# Designing a minibinder against an OspC family effector

The starting design is a helical minibinder of 67 residues. Its target is an OspC family type III secretion effector from Enterobacteriaceae, possibly a single domain of that protein.

Target sequence: DKKIACHALIFSIAHAKDDIAFYILSKFNFSKEDIVEMDKMGKNMYYDMYDIEYLLSRKNASHKILEYFINQKLVDVNNKFKKVNRGETMLDNAVKYNNIEMIELLLKYGAASKKIE

Starting binder sequence: MTEEEIKEKGSHEFSHIVFSGKSLKTKKKELLEAYKEFKSKAIELGSKEAEKWIDELYEFALELVEQ

The predicted pose of the binder on its target:
């Protein structure tokens, strides 16, 4: 059941567990609407205060999981967070955490930089 | 506990166990213990929906720990 898998997917993203995340993603066909439903899940979830884009780009996040989400059109590289760190982008997070691989990935897919650096 | 609370807290607890750094054997033991606890809560509530949810959750968690 896809709703049952959503908790595990969120945890796998948050913990950067590539093998588990890709197993879940291969077993279920997630749409953007399913991602929206994940954002509505669960009082008492550890991660309910964060946009999925934040979890995909936080400290130690997996650039491989993020690339999959971008390629499947599950996230837009320039969307601004609506929850914690409202108004920031995934690129802002990647820069903040000095995640070079993620910066390069986001720029490859058209993320806009507010600064020339 | 309400039906929604059983489903949400069960999903949280099972995910916490799956993503812990413990051995496969320990994870399976903890998953079984959690399954018994949440299944009992669903039965006490009289909710067949919660029972089904916990059964499916346990089966899925066992799949994930093998990955």
């Amino acid at each position: 059941d896809k709703k049952i898998a959503c908790h595990a997917l969120i945890f796998s993203i948050a913990h950067a567990k590539d093998d588990i995340a890709f197993y879940i993603l291969s077993k279920f066909n997630f749409s953007k609407e399913d991602i929206v439903e994940m954002d509505k899940m669960g009082k008492n979830m550890y991660y309910d205060m964060y946009d999925i884009e934040y979890l995909l780009s936080r400290k130690n996040a997996s650039h491989k999981i993020l690339e999959y989400f971008i390629n499947q059109k599950l996230v837009d590289v320039n969307n601004k967070f609506k929850k914690v760190n409202r108004g920031e982008t995934m690129l802002d997070n990647a820069v903040k955490y000095n995640n070079i691989e993620m910066i390069e990935l986001l720029l490859k897919y058209g993320a806009a930089s507010k600064k020339i650096e | 506990m309400t039906e929604e609370e059983i489903k949400e807290k069960g999903s949280h607890e099972f995910s916490h166990i799956v993503f812990s750094g413990k051995s496969l054997k320990t994870k399976k033991k903890e998953l079984l213990e959690a399954y018994k606890e949440f299944k009992s809560k669903a039965i006490e509530l009289g909710s067949k929906e919660a029972e089904k949810w916990i059964d499916e959750l346990y089966e899925f968690a066992l799949e994930l720990v093998e990955q």

Nothing here is measured: the structures are computed, and every effect on binding reflects how a structure prediction model rates the interface.

The binder meets the target with its first and third helices. On helix 1, S11 lies against target H7 and S15 against target F11. Binder H12 touches target F11, M45 and Y46 and hydrogen bonds to the Y46 backbone, while binder F19 rests among target F11, S12, K17 and I20.

On helix 3, W53 covers target K3 and I4, L57 meets target I4, F60 meets target A5 and F28, and L64 sits on target I20, Y23 and I24. Binder E56 lies near the like charge of target D1, and binder E63 forms a hydrogen bond with target Y23 and a salt bridge with target K27. The binder's terminal Q67 also leans on that tyrosine.

Each step makes one or two swaps in the parent, meaning the best design so far, and is compared with it.

## Step 1: E8→Y

With E8→Y in binder helix 1, predicted binding is essentially unchanged. The glutamate has no stable partner, whereas the tyrosine lies against target N44 and M45 and hydrogen bonds to their backbone. Extra contact at this site evidently need not bring a gain, and E8 stays.

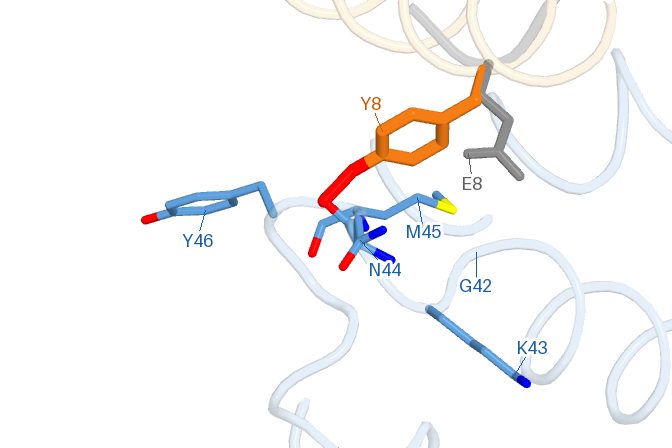
E8→Y beside target N44, M45 and Y46, with the old side chain in gray, the new one in orange and target residues in blue. These views use one predicted model apiece and draw its polar contacts as dashes; a bond that most other predictions lack is treated as absent in the text.

## Step 2: S11→A and E56→D

The variant carrying S11→A in helix 1 and E56→D in helix 3 scores below the parent. Alanine removes the hydroxyl from a residue touching target H7, and aspartate shortens the side chain near target D1 while keeping its negative charge. The model cannot place this variant reliably, and neither swap can be blamed individually. Both are dropped.

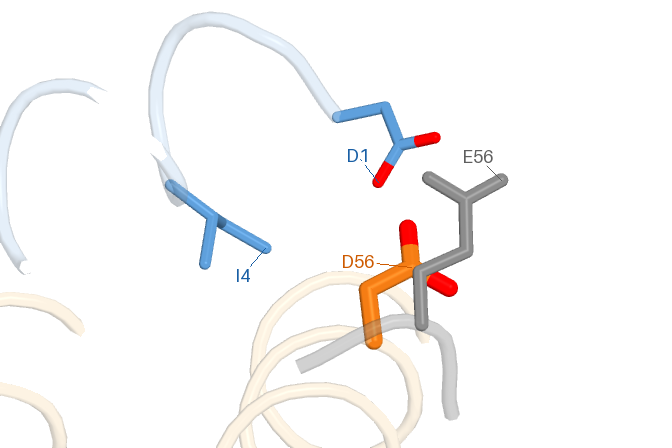
E56→D with target D1 and I4.

## Step 3: E8→D

E8→D scores level with the parent. The shorter acid touches target N44, and binder F60 picks up a contact with target I4. With an aromatic ring and a small acid giving the same result, position 8 appears permissive. The parent is retained.

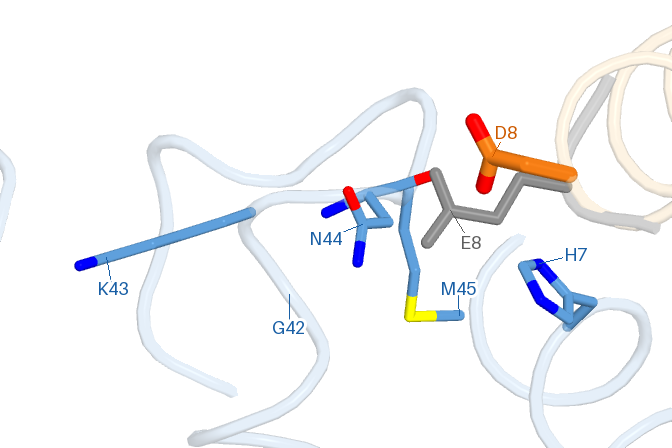
E8→D with target H7, N44 and M45.

## Step 4: F60→R

F60→R, in helix 3, is predicted to bind far worse. The phenylalanine sits against target A5 and F28, a nonpolar surface well suited to an aromatic ring, while the arginine variant has no dependable pose. The likely cost is losing that fit and bringing a charge into an oily site. F60 stays.

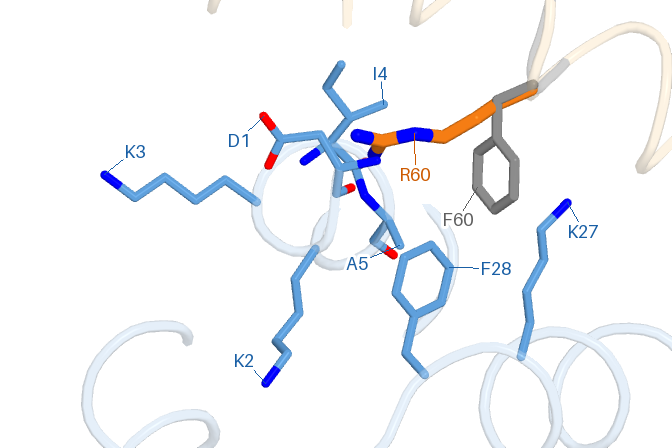
F60→R overlaid on the parent's pose, with target I4, A5, K27 and F28.

## Step 5: Q67→K

Q67→K, at the binder's C terminus, outperforms the parent in silico. Lysine leans on target Y23 as glutamine does, and binder H12 gains a contact with target H7. A lysine's hydrocarbon stem can lie well along a ring, but the contacts offer no clear explanation for the gain. This variant becomes the parent.

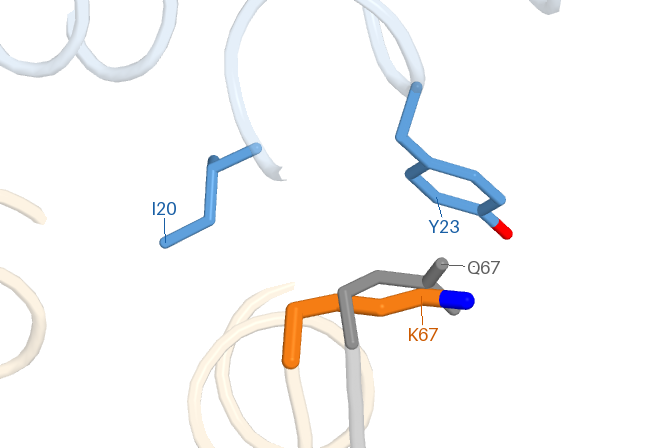
Q67→K with target I20 and Y23.

## Step 6: F19→R

F19→R, in helix 1, is expected to reduce affinity sharply. In the parent, the ring nestles among target A8, F11, S12, H15, K17 and I20. With arginine, the binder finds no convincing position, probably because a flexible, charged chain cannot fill this largely uncharged pocket as a phenyl ring does. The swap is discarded.

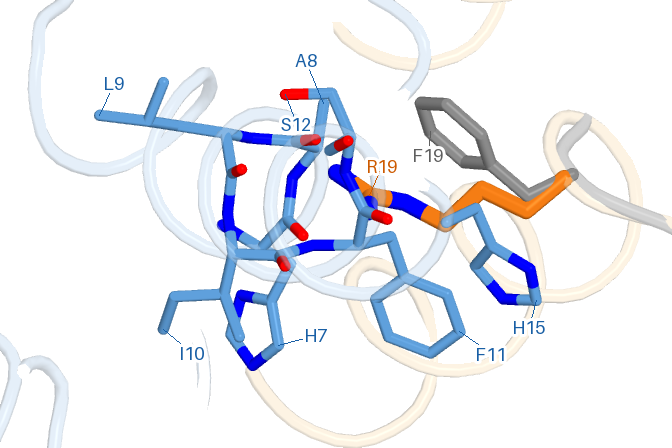
F19→R overlaid on the parent's pose, with target A8, F11, S12 and H15.

## Step 7: F19→K and K67→E

Together, F19→K and K67→E score far below the parent. The first again trades the ring beside target F11 and I20 for a positive charge, and the second reverses the charge next to target Y23. No reliable pose emerges. Step 6 suggests that losing F19 could be enough, so little can be concluded about E67. Neither swap is kept.

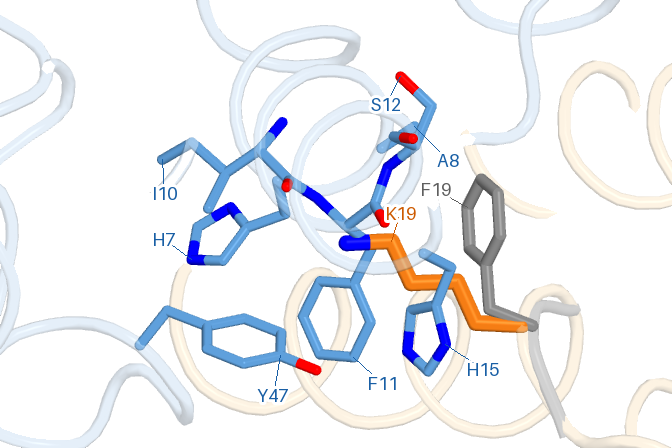
F19→K overlaid on the parent's pose, with target A8, F11, S12 and H15.

## Step 8: E63→V

With E63→V in helix 3, predicted binding is reduced. Valine still touches target Y23, but it can make neither the glutamate's hydrogen bond to that residue nor its salt bridge to target K27. Binder H12 also loses its contact with target H7 and its bond to the target's Y46 backbone. Nonpolar contact alone seems insufficient at position 63, and the glutamate stays.

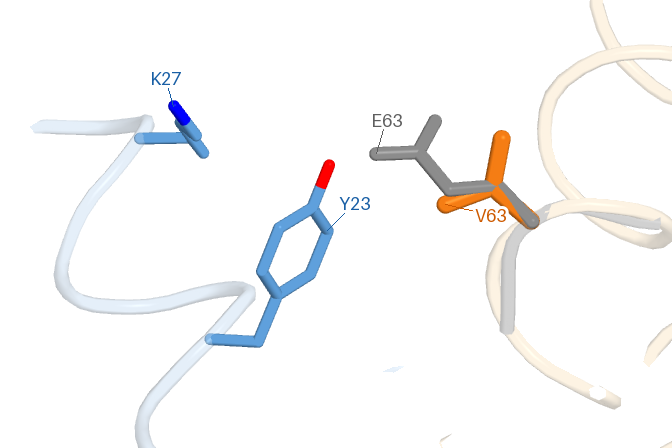
E63→V with target Y23 and K27.

## Step 9: E56→R and F60→H

The helix 3 pair E56→R and F60→H underperforms the parent by a wide margin in silico. E56 touches target I4 and sits near target D1, so arginine might in principle turn repulsion into attraction. Histidine, however, offers target A5 and F28 a smaller, more polar ring. The model finds no secure pose, leaving the two effects unresolved, and both swaps are dropped.

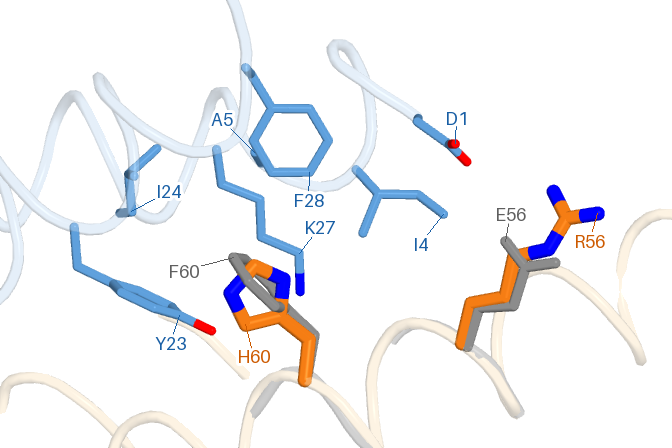
E56→R and F60→H overlaid on the parent's pose, with target D1, I4, A5 and F28.

## Step 10: F19→L and F60→Y

Combining F19→L with F60→Y is predicted to weaken binding greatly. Leucine remains hydrophobic but gives up the flat ring beside target F11 and I20. Tyrosine keeps the ring near target A5 and F28 but adds a hydroxyl. Conservative as they look, the pair leaves the binder without a trustworthy pose, and either swap could be responsible. The parent stands.

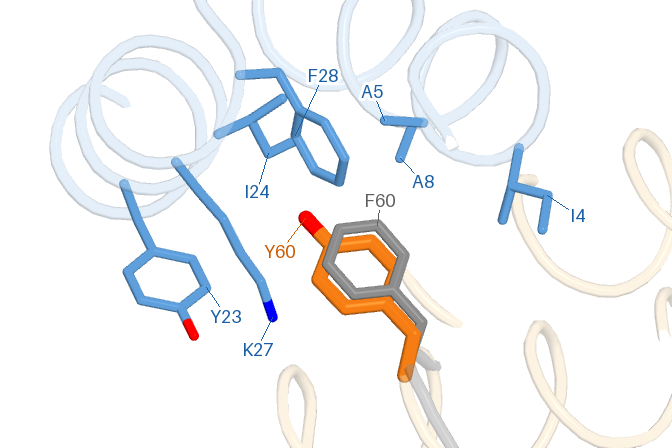
F60→Y overlaid on the parent's pose, with target A5, I24 and F28.

## Step 11: W53→Y and K67→F

The variant with W53→Y in helix 3 and K67→F at the terminus scores far above the parent. Tyrosine preserves the tryptophan's contacts with target K3 and I4 and adds a hydrogen bond to the K3 backbone. Phenylalanine extends the lysine's contact with target Y23 to target D19 and I20, plausibly covering more nonpolar surface.

Elsewhere, binder E8 now touches and hydrogen bonds to target H7, and binder F60 reaches target I4. Binder E63 loses its packing on target Y23 and its salt bridge to target K27, though its hydrogen bond survives. The gain cannot be divided between the two swaps, and both enter the new parent.

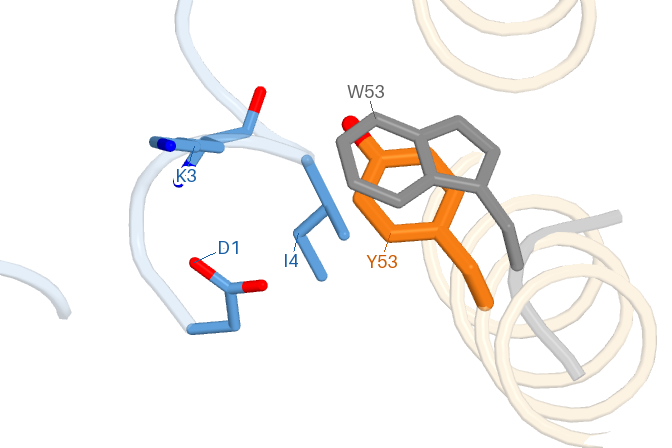
W53→Y with target D1, K3 and I4.

## Step 12: H12→L and F19→W

H12→L with F19→W, both in helix 1, is expected to reduce affinity severely. H12 touches target H7, F11, M45 and Y46 and bonds to the Y46 backbone, which a leucine side chain cannot do. Tryptophan may be too bulky for the pocket that holds F19. The variant's placement is too uncertain to distinguish these explanations, and it is set aside.

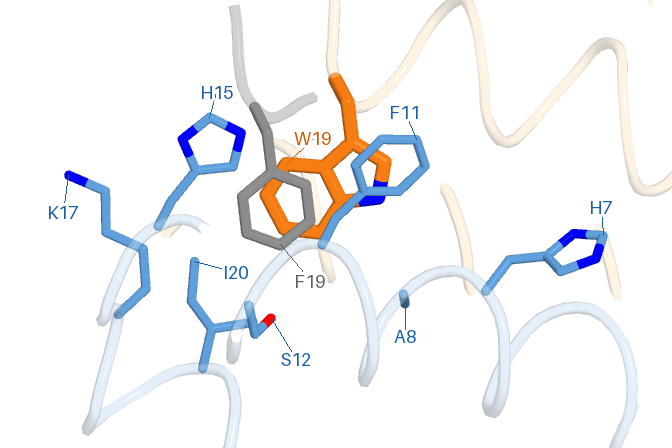
F19→W with target F11, S12, H15, K17 and I20.

## Step 13: F19→I

F19→I alone is predicted to bind far worse than the parent. The ring's contacts around target F11, H15 and I20 give way to an uncertain pose. Because isoleucine is nonpolar and nothing else changes, hydrophobicity by itself appears inadequate here. The pocket probably selects for phenylalanine's size and flat shape, and F19 stays.

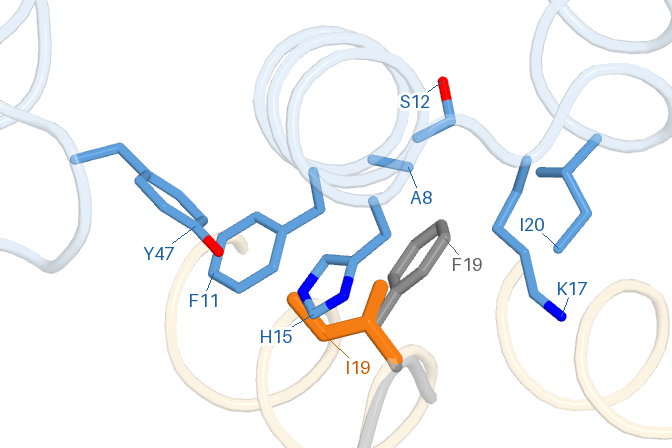
F19→I overlaid on the parent's pose, with target F11, S12, H15, K17 and I20.

## Step 14: E8→S and E56→S

After E8→S and E56→S, predicted binding is about the same. Binder E8 hydrogen bonds to target H7 and touches target H7 and M45, while serine only grazes these and target M41. At binder position 56, either residue just brushes target I4. Neither acid seems essential, but without a gain the parent is kept.

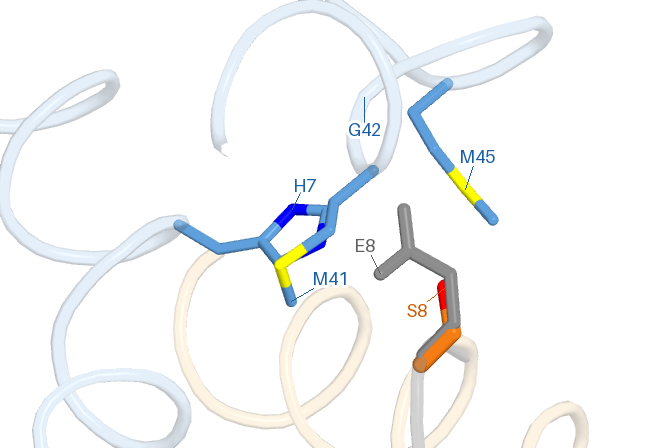
E8→S with target H7, M41 and M45.

## Step 15: S15→R and F60→S

S15→R in helix 1 with F60→S in helix 3 scores far below the parent. Binder S15 fits against target H7 and F11 and bonds to the target's A8 backbone, a spot that arginine may crowd. Serine at 60 removes the ring that spans target I4, A5, K27 and F28. No credible pose results, which fits the other replacements of F60 without isolating either swap. Both are discarded.

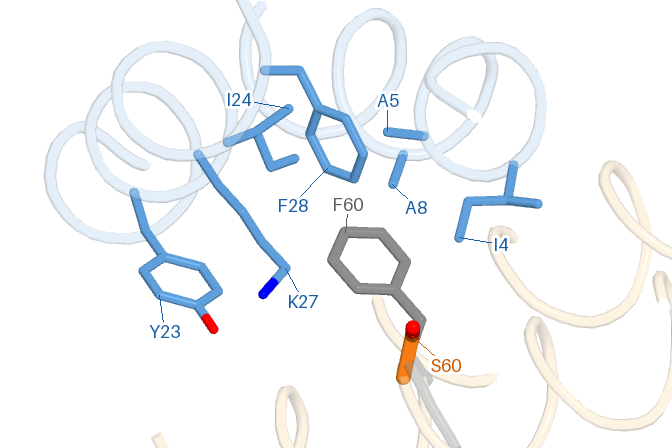
F60→S overlaid on the parent's pose, with target I4, A5, K27 and F28.

## Step 16: K9→W and S15→N

With K9→W and S15→N in helix 1, predicted binding is improved. Tryptophan takes over the lysine's contact with target M45, offering a broad ring that may suit methionine better. Asparagine lies against target A8 and F11, without the serine's backbone hydrogen bond or its contact with target H7.

The surroundings adjust too. Binder E4 and E8 form salt bridges with target K3, and binder Y53 reaches target D1. Binder E8 and H12 stop packing against target H7, and binder H16 leaves target Y46. The credit belongs to the pair, which is carried into the new parent.

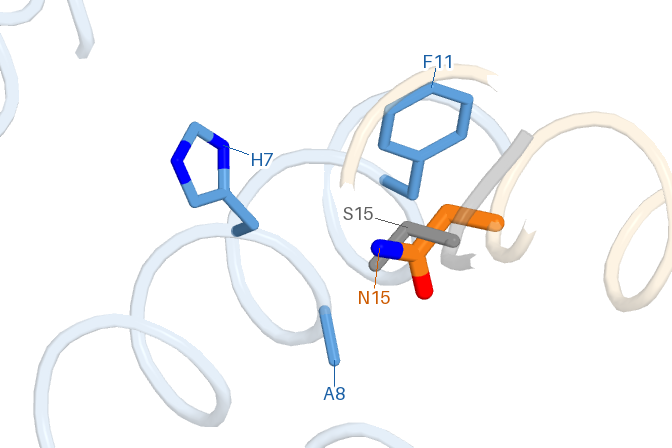
S15→N with target H7, A8 and F11.

## Step 17: E49→K and F67→I

E49→K in helix 3 with F67→I at the terminus performs on a par with the parent in silico. Lysine removes a like charge near target D1 but finds no lasting partner. Isoleucine touches target D19, I20 and Y23 just as phenylalanine does, suggesting that this site needs nonpolar bulk more than a ring. Neither swap is adopted.

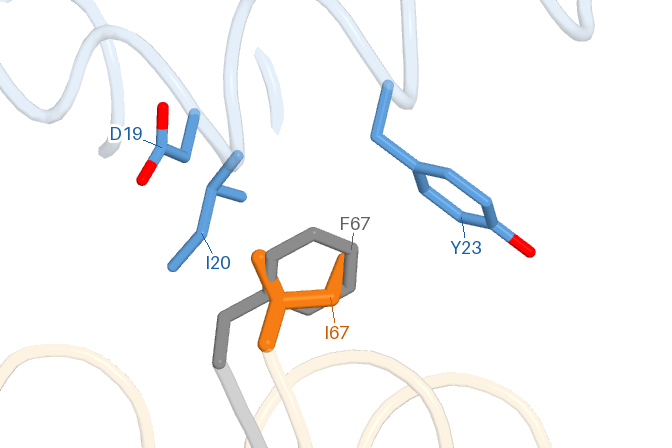
F67→I with target D19, I20 and Y23.

## The resulting design

The best design overall is the one from step 16, which differs from the start by K9→W, S15→N, W53→Y and Q67→F. It is predicted to bind far better than the starting design, and its interface is modelled with confidence.

Final binder sequence: MTEEEIKEWGSHEFNHIVFSGKSLKTKKKELLEAYKEFKSKAIELGSKEAEKYIDELYEFALELVEF

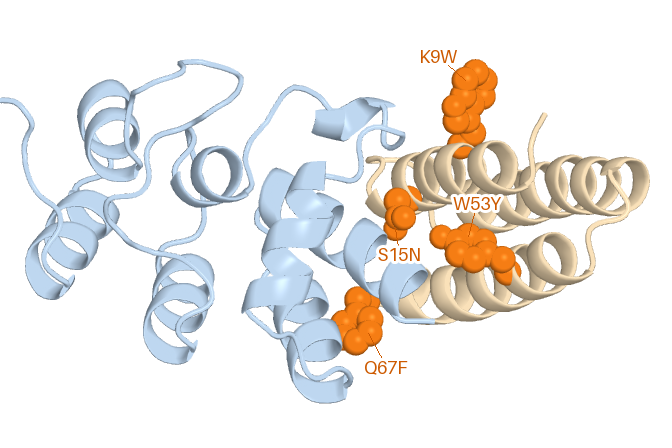
The final complex, with the target in pale blue, the binder in pale orange and the side chains that differ from the start as orange spheres.

## What this target wants from a binder

The predictions favor two phenylalanine anchors: binder F19 in the pocket around target F11, H15 and I20, and binder F60 against target I4 and F28. Every variant that replaces either scores far lower. Single swaps argue against arginine at both sites and isoleucine at 19, while the other replacements are tested only in pairs. Binder L57 and L64 extend the nonpolar face but are never varied.

Around these anchors, the predictions favor glutamate over valine at binder position 63, where it can bond to target Y23 and K27. They also favor Y53 on target K3 and I4 together with a bulky nonpolar residue at 67 on target I20 and Y23. On helix 1, the preferred pairing is W9 against target M45 with the compact, polar N15 against target A8 and F11. Binder S11 and H12 are prudent to keep, although the evidence comes only from double swaps.

Binder position 8 accepts varied side chains, and removing the acid at 49 or 56 brings no predicted gain in the pairs tried, despite the nearby target D1. The main things to avoid are charge or altered shape at the two anchors, and the loss of polar bonding at position 63.